Design review: a 69-residue minibinder for a SIS domain-containing protein

The target is a SIS domain-containing protein from Candidatus Coproplasma; the sequence used may be only one domain of it.

Target sequence: MENKSKAESYIGFCLRARKITLGTGAVDCLKRGVCLIIVCSTGSQNCFSLAQKFARRHSCPLMVCHCGLGRAVNKPGCKIAAVTDFQLAKAIVGAADENFELYAGGIN

Starting binder sequence: MSEEEENMFFEAAELYIDGKEEEYERLANEIKSSESIRLNFIKFLKEMINLVSAKDLVEMFLDILRRFQ

Structure prediction before any mutation:
């Protein structure tokens, strides 16, 4: 139990506050307020490319979830999520660990 | 505050927010069994209130803080 990431707890708060959008289709429809993109490590290369596109579009960080994003957001099969609260997104980024890794390759 | 205490505080907050009243109360009573842990939880709740910006979540953390004290 002590291996649970703090990022996962903050994601839970986002779920309760309805400050997270789940799934590539729903995230693609977001126009503003996206503060963090999280992509599951089990996602396809196309899924990862979409996550990078979303992060660039909204000028926000991208994180990779290695512990099963679907479980973290309580939606089986979820490969992409967008956090829409700045403070919670900042908290999630600050809680980066081996299971929620900040993707450094987004600076071009 | 130790990493073990911090994990316990996150769990307590999650239980409350998820409406798991019996589980929350059991953990809250464990937290109250030590003055040091109790004060650290109050500090944790105040930090969470300053961290979150969503009104509903702020209100829930405020509610936890009020009922716990």
């Amino acid at each position: 139990m002590e291996n649970k990431s703090k990022a996962e707890s903050y994601i839970g708060f986002c779920l309760r506050a309805r400050k997270i959008t789940l799934g590539t289709g729903a995230v693609d429809c977001l126009k503003r307020g996206v503060c963090l993109i999280i992509v599951c490590s089990t996602g396809s290369q196309n899924c990862f490319s979409l996550a990078q596109k979303f992060a660039r579009r909204h000028s926000c960080p991208l994180m990779v979830c290695h512990c099963g994003l679907g479980r973290a957001v309580n939606k089986p099969g979820c490969k992409i999520a967008a956090v829409t609260d700045f403070q919670l997104a900042k908290a999630i980024v600050g809680a980066a660990d081996e299971n929620f890794e900040l993707y450094a390759g987004g600076i071009n | 505050m130790s990493e073990e205490e911090e994990n316990m505080f996150f769990e307590a907050a999650e239980l409350y927010i998820d409406g798991k009243e019996e589980e929350y109360e059991r953990l809250a009573n464990e937290i109250k069994s030590s003055e040091s842990i109790r004060l650290n939880f109050i500090k944790f709740l105040k930090e969470m209130i300053n961290l979150v910006s969503a009104k509903d979540l702020v209100e829930m953390f405020l509610d936890i803080l009020r009922r716990f004290q």

Every structure and every outcome described here was computed from predicted models of the interface, not measured in a laboratory.

The first trial made one substitution, Glu14Met, on helix 1 of the binder. It gave a poorer predicted binder than the starting design, which therefore stayed as the parent sequence. Glu14 had formed a salt bridge with the target's Lys4, and it had hydrogen-bonded to and packed against the target's Ser9. The model could not place Met14 with confidence, so no replacement contact can be claimed. A likely reason is loss of charge: methionine cannot pair with a lysine as glutamate does.

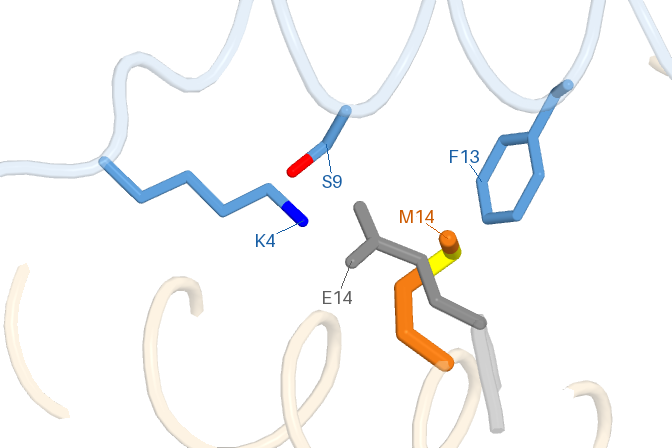
Glu14Met near target residues Lys4, Ser9 and Phe13, with the old side chain in gray, the new one in orange and the target's residues in blue. Only one of the repeated predictions is pictured each time, with dashes for its possible hydrogen bonds; a bond that most other predictions lack is treated as absent in the text.

The second trial tested Ile17Met, one helical turn further along helix 1. Computed binding went up by a large margin, and Met17 was carried forward in the new parent sequence. Ile17 had packed on the target's Phe13 and Arg16, while its backbone hydrogen-bonded to Arg16. Met17 kept all of these contacts, and elsewhere the binder's Met48, on helix 3, now also packed on Phe13. The contact list alone hardly accounts for so large a gain. One possible reason is that methionine's longer, unbranched side chain suits the space beside Phe13 and Arg16 better than isoleucine's branched one.

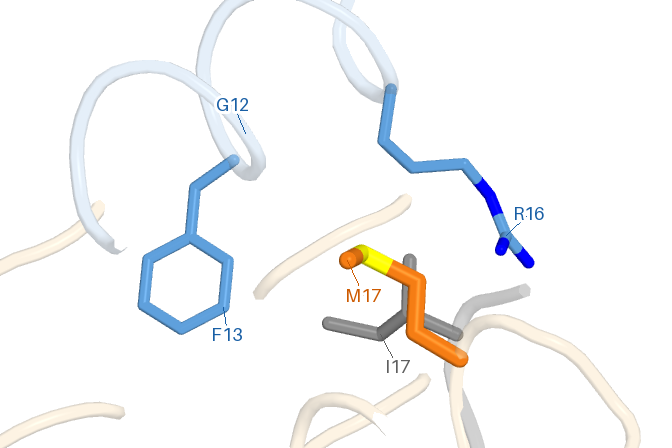
Ile17Met beside target residues Gly12, Phe13 and Arg16.

With Met17 in place, the third trial made the substitution Glu14Met in this new background. It was expected to be a far weaker binder than the parent sequence, so Glu14 was kept. In the parent, Glu14 held its salt bridge to the target's Lys4 and its hydrogen bond to Ser9. The methionine again had no reliably predicted position, and neither polar contact could be counted. As before, the simplest inference is that an uncharged side chain leaves the target's Lys4 without its partner.

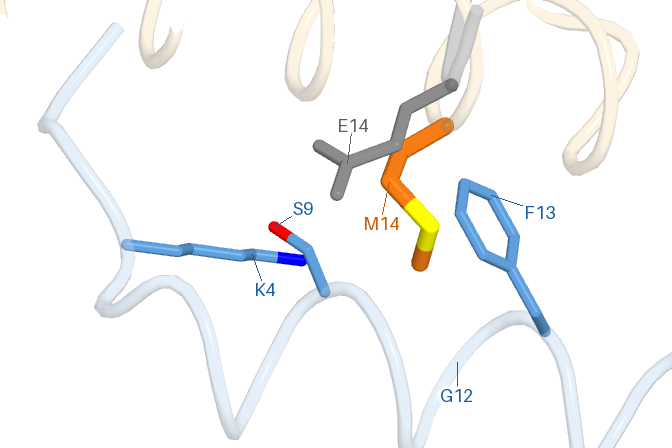
Glu14Met in the Met17 background, with target residues Lys4, Ser9, Gly12 and Phe13.

Trial four turned to the start of helix 1 with Asn7Gln. The result was a better predicted binder, and Gln7 joined Met17 in the parent sequence. Asn7 had made only slight contact with the target's Asn3, which lies in a loop. Gln7 packed against that same residue. Glutamine keeps the amide group of asparagine but is one carbon longer, and the extra reach probably helped it meet the loop. The packing of the binder's Met48 on the target's Phe13 dropped out in this model, so the gain did not depend on that contact.

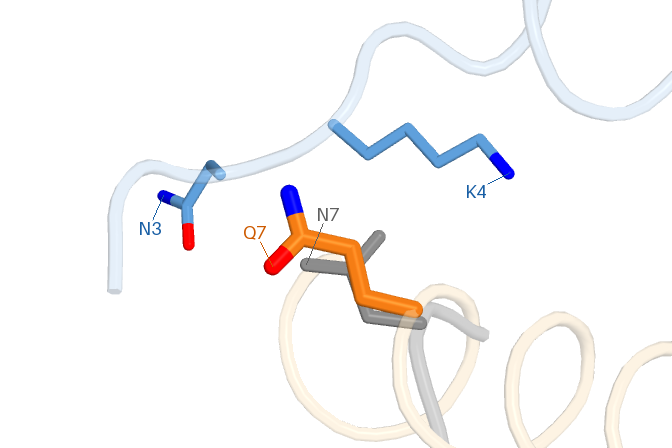
Asn7Gln facing target residues Asn3 and Lys4.

In the fifth trial the substitution was Glu6Lys, also near the start of helix 1. It was expected to reduce affinity severely, and Glu6 stayed. Glu6 had packed on the target's Lys6 and formed a salt bridge with it. The binder's new Lys6 could not be placed confidently, and both of those contacts were gone. The charges offer a plausible explanation: the substitution swapped an attractive pair for two positive side chains, which would tend to repel each other.

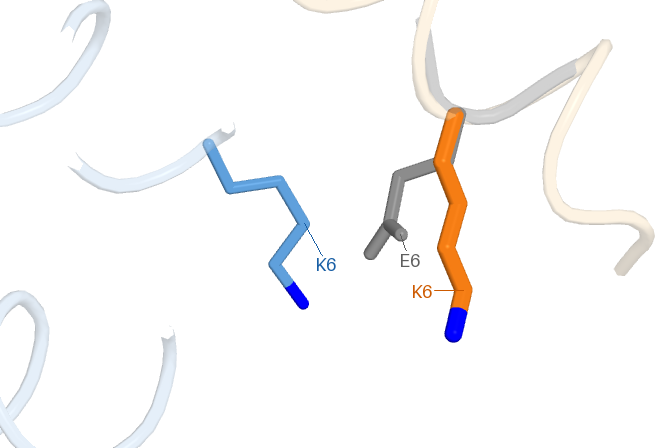
Glu6Lys near the target's Lys6, with the variant laid onto the parent's pose.

The sixth trial was Glu14Met once more, now in the background carrying both Met17 and Gln7. Computed binding went down sharply, so the parent sequence did not change. Glu14 had again been making a salt bridge with the target's Lys4, along with a hydrogen bond and packing at Ser9. Met14 had no dependable position in the model. The substitution had now lowered computed binding in three different backgrounds, which strengthens the inference that a negative charge is useful opposite Lys4.

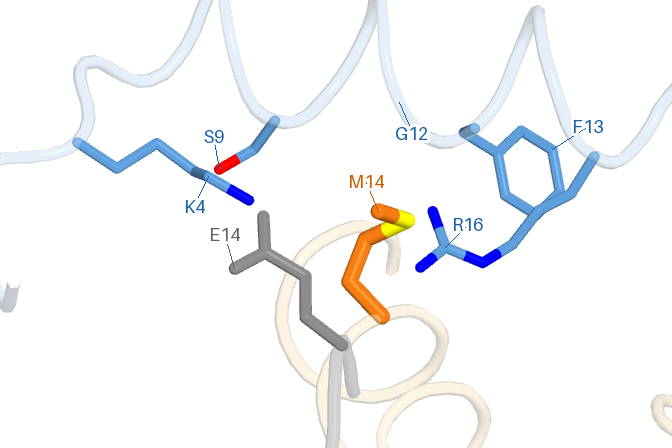
Glu14Met in the Met17 and Gln7 background, with target residues Lys4, Ser9, Gly12, Phe13 and Arg16.

Trial seven moved to helix 4 with Met60His. The variant was a poorer predicted binder, and Met60 was retained. Met60 had packed on the target's Arg16 in the starting design, but in the current parent it made no steady contact, and His60 made none either. The differences lay elsewhere: the binder's Asp18 gained a salt bridge with Arg16, while the binder's Leu57 lost its packing on that same arginine. The lost packing may have contributed, but nothing at position 60 itself explains the result.

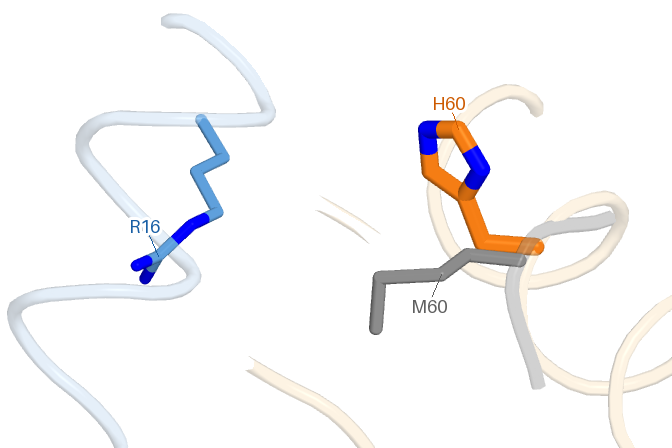
Met60His on helix 4, with the target's Arg16.

Gln7Tyr, the eighth trial, returned to the position facing the target's Asn3. It was expected to be a weaker binder than the parent sequence, and Gln7 remained. Where Gln7 had packed on Asn3, Tyr7 only grazed Asn3, Lys4 and Lys6. Met48 regained its packing on the target's Phe13, yet this did not make up the difference. Tyrosine is bulkier and more rigid than glutamine, and it may simply settle less well against this polar, lysine-bearing stretch.

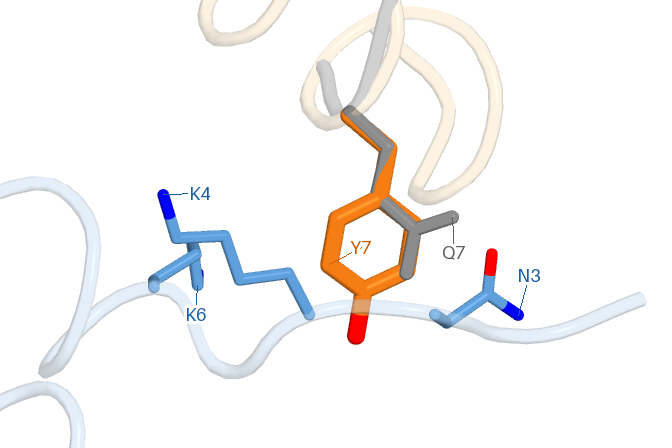
Gln7Tyr near target residues Asn3, Lys4 and Lys6.

The ninth trial introduced Leu57Ser on helix 4. Computed binding fell by a wide margin, so the parent sequence kept Leu57. That leucine had packed on three target residues: Phe13, Arg16 and Ala17. The serine could not be placed with confidence, and none of this packing could be credited to it. Serine is both smaller and more polar than leucine, so the probable cost is the loss of apolar contact with Phe13 and Ala17.

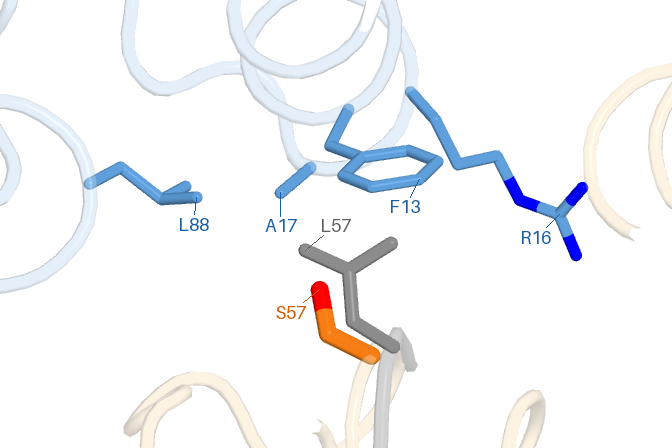
Leu57Ser near target residues Phe13, Arg16, Ala17 and Leu88, with the variant laid onto the parent's pose.

Next, in trial ten, came Phe10Trp on helix 1. This was a far poorer predicted binder, and Phe10 was kept. Phe10 had packed on four target residues: Lys6, Ser9, Tyr10 and Phe13. No trustworthy position was predicted for Trp10. Both side chains are aromatic, so aromatic character alone was evidently not enough. Tryptophan's greater size is the likeliest obstacle in a site that phenylalanine already filled.

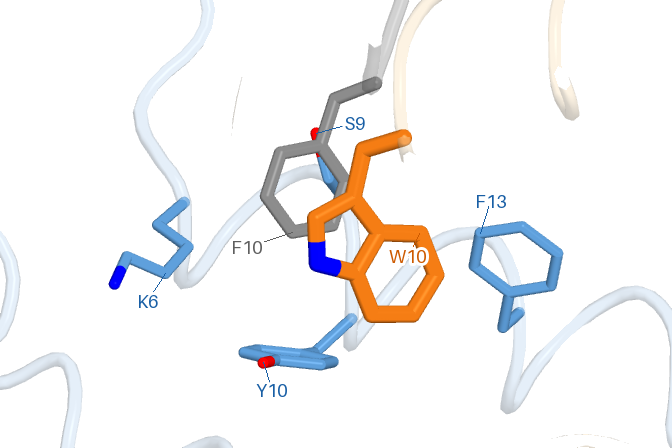
Phe10Trp among target residues Lys6, Ser9, Tyr10 and Phe13.

The eleventh trial kept the ring at that position but added a hydroxyl: Phe10Tyr. It too was expected to be a much weaker binder, and the parent sequence was unchanged. Here the contacts point the other way. Tyr10 of the binder kept the packing on the target's Lys6, Ser9, Tyr10 and Phe13, and it added a hydrogen bond to the target's Tyr10. Gln7 also gained a hydrogen bond to Asn3, and Met48 packed on Phe13. The contacts therefore do not explain the drop. One possibility is that burying the polar hydroxyl cost more than its hydrogen bond returned.

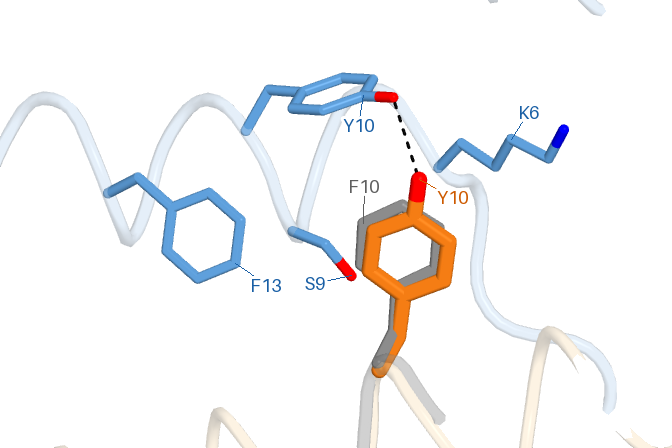
Phe10Tyr among target residues Lys6, Ser9, Tyr10 and Phe13.

Trial twelve was Asp56Thr, at the start of helix 4. It gave a better predicted binder, and Thr56 was carried forward alongside Met17 and Gln7. In the starting design Asp56 had formed a salt bridge with the target's Arg18, but in the more recent parent it had no steady contact with the target. Thr56 lightly touched the target's Arg16 and Ala17. Such slight contacts explain the gain only in part; an uncharged side chain may sit more comfortably beside Ala17 than an aspartate with no partner.

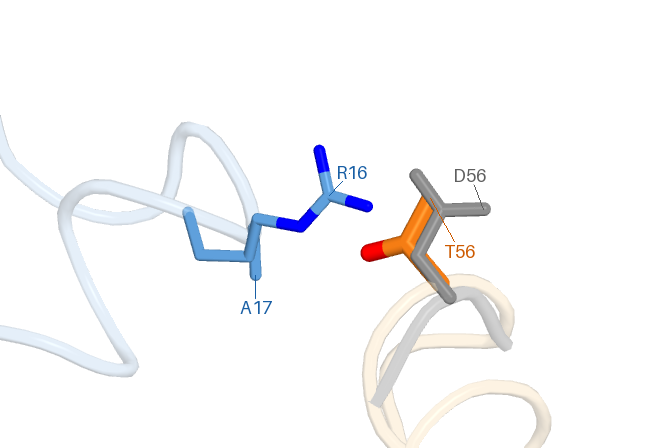
Asp56Thr near target residues Arg16 and Ala17.

Trial thirteen substituted Glu59Leu, also on helix 4. The outcome was a poorer predicted binder, so Glu59 stayed. Neither the glutamate nor the leucine made a steady contact with the target, and no other contact was seen to change. The interface gives no reason for the decline, and none should be read into it.

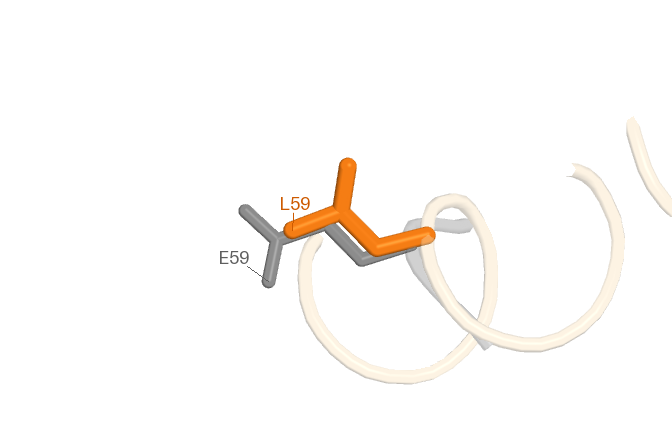
Glu59Leu on helix 4, where no target residue is close enough to be drawn.

In the fourteenth trial, Leu57Ala shortened the side chain at position 57 without making it polar. Affinity was expected to drop heavily, and Leu57 was retained. The parent's leucine packed on the target's Phe13, Arg16 and Ala17, whereas the alanine had no confident placement. Alanine is apolar, like leucine, so the loss here suggests that size matters at this position and that serine's polarity was not the whole problem in the earlier substitution.

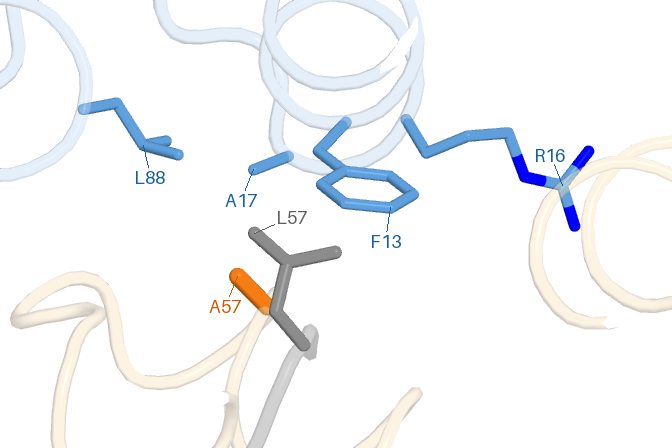
Leu57Ala near target residues Phe13, Arg16, Ala17 and Leu88.

The fifteenth trial placed a charge at position 10 with Phe10Arg. Computed binding was far lower than for the parent sequence, which again kept Phe10. Arg10 was not short of contacts: its side chain hydrogen-bonded to the backbone of the target's Lys4 and to Ser9, and it packed on Lys6 and Ser9. What it lost was the packing on the target's Tyr10 and Phe13. Elsewhere, Glu14 packed on Arg16, Asp18 formed a salt bridge with Arg16, and Ala54 packed on Lys19, while Glu6 lost its packing on Lys6 and Leu57 lost its packing on Arg16. The new polar contacts apparently did not repay the lost aromatic ones, and a positive charge near two target lysines is unlikely to have helped.

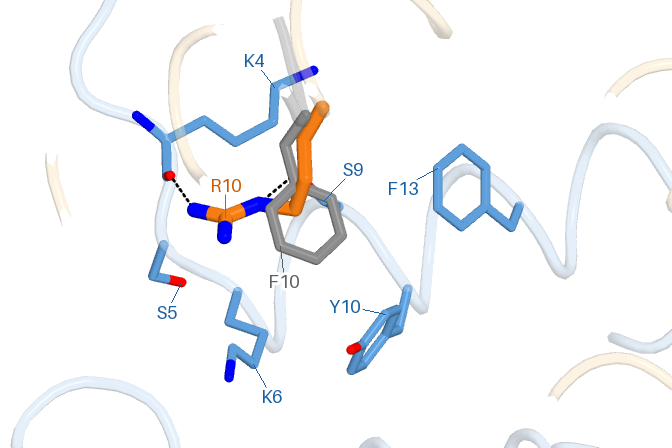
Phe10Arg among target residues Lys4, Ser5, Lys6, Ser9, Tyr10 and Phe13.

Trial sixteen was Phe61Tyr, on helix 4. The variant was a far poorer predicted binder, and Phe61 remained. Phe61 had packed on the target's Phe13, but the model gave no reliable position for Tyr61. The two side chains differ only by a hydroxyl, so the added polarity is the natural suspect against an aromatic partner that offers it little in return.

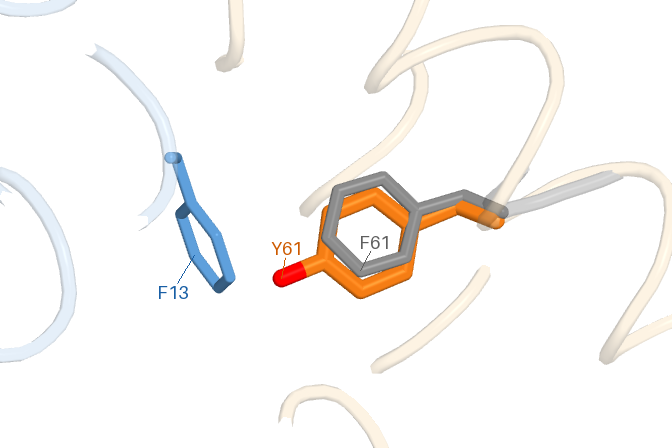
Phe61Tyr beside the target's Phe13, with the variant laid onto the parent's pose.

The seventeenth trial, Met17Ile, restored the original residue in a background that now held Gln7 and Thr56. It was expected to be a far weaker binder, so Met17 stayed. Both side chains packed on the target's Phe13 and Arg16, and the listed contacts do not separate them. Still, the preference for methionine over isoleucine had now appeared in two backgrounds, in keeping with the idea that side-chain shape matters here.

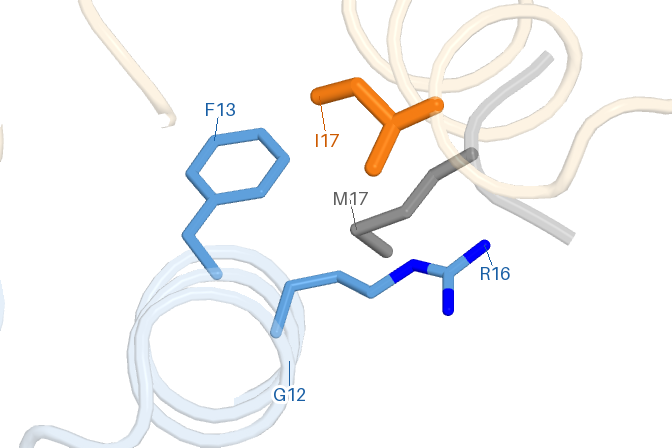
Met17Ile beside target residues Gly12, Phe13 and Arg16.

Trial eighteen exchanged one positive residue for another, Arg66Lys, near the end of helix 4. Computed binding was essentially unchanged, and the parent sequence kept Arg66. Neither side chain had a steady contact with the target. A swap that preserves charge at a position away from the interface would be expected to matter little.

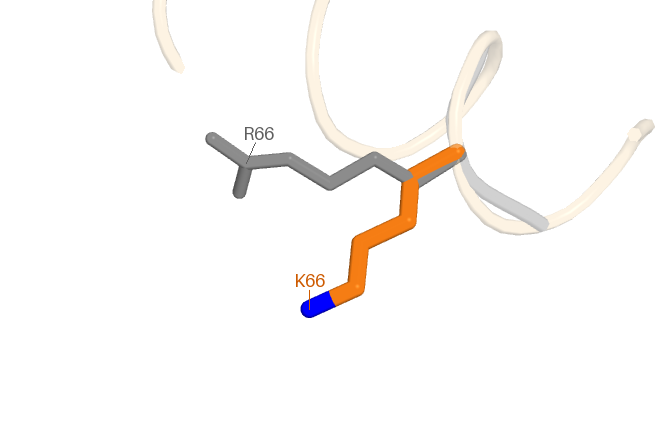
Arg66Lys on helix 4, where no target residue is close enough to be drawn.

Trial nineteen was Met17Ser. It was expected to reduce affinity greatly, and Met17 was kept. Ser17 hydrogen-bonded to the target's Arg16 through both its backbone and its side chain, but the packing on Phe13 and Arg16 was gone. The likely lesson is that a small polar residue, even a well-bonded one, does not replace methionine's apolar bulk.

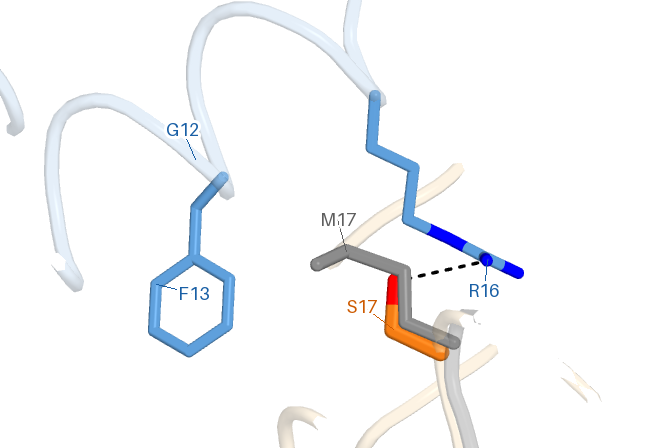
Met17Ser beside target residues Gly12, Phe13 and Arg16.

The best design overall was thus the parent sequence standing after Asp56Thr. It differs from the start by Asn7Gln + Ile17Met + Asp56Thr and is a far better predicted binder than the starting design.

Final binder sequence: MSEEEEQMFFEAAELYMDGKEEEYERLANEIKSSESIRLNFIKFLKEMINLVSAKTLVEMFLDILRRFQ

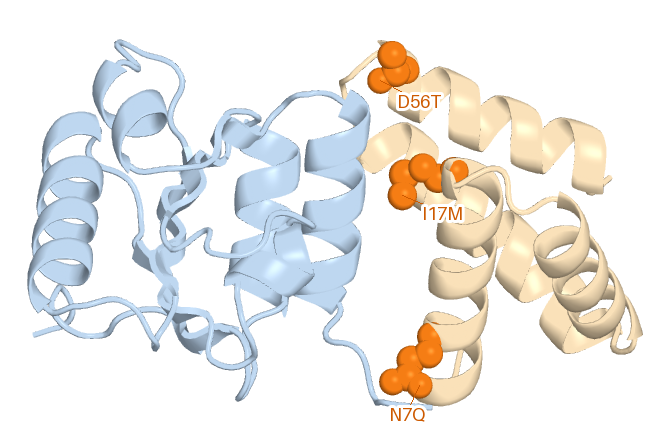
The whole final complex, with the target in pale blue, the binder in pale orange and the side chains that differ from the start, at positions 7, 17 and 56, as orange spheres.

Taken together, the predictions favor a binder with an apolar center and an acidic edge. The center forms around the target's Phe13, where Phe10, Met17, Met48, Leu57 and Phe61 of the binder all pack. Position 10 favors phenylalanine itself: the larger tryptophan, the hydroxylated tyrosine and the charged arginine were all much poorer. Position 61 likewise favors phenylalanine over tyrosine. Position 57 needs the bulk of leucine, since alanine and serine both fell far short. Position 17 favors a long, flexible methionine over isoleucine or serine.

At the edge, the target's Lys4 and Lys6 favor acidic partners. Glu14 serves the first and Glu6 the second, and neither a neutral side chain at 14 nor a positive one at 6 was tolerated well. Position 7 favors glutamine, which reaches the target's Asn3, over the shorter asparagine or the bulkier tyrosine. Position 56 favors threonine over aspartate, though the reason is less certain. Met48 and Leu51, which pack on the target's Tyr10, and Ser53, which hydrogen-bonds to its Asp85, were never varied, so their importance is inferred from contacts alone.

The predictions advise against adding polar groups to the apolar center, even where they gain hydrogen bonds, and against positive charge near the two lysines. They also counsel care on helix 4 away from the direct contacts: Met60His and Glu59Leu both lowered computed binding without a clear cause, while Arg66Lys changed almost nothing.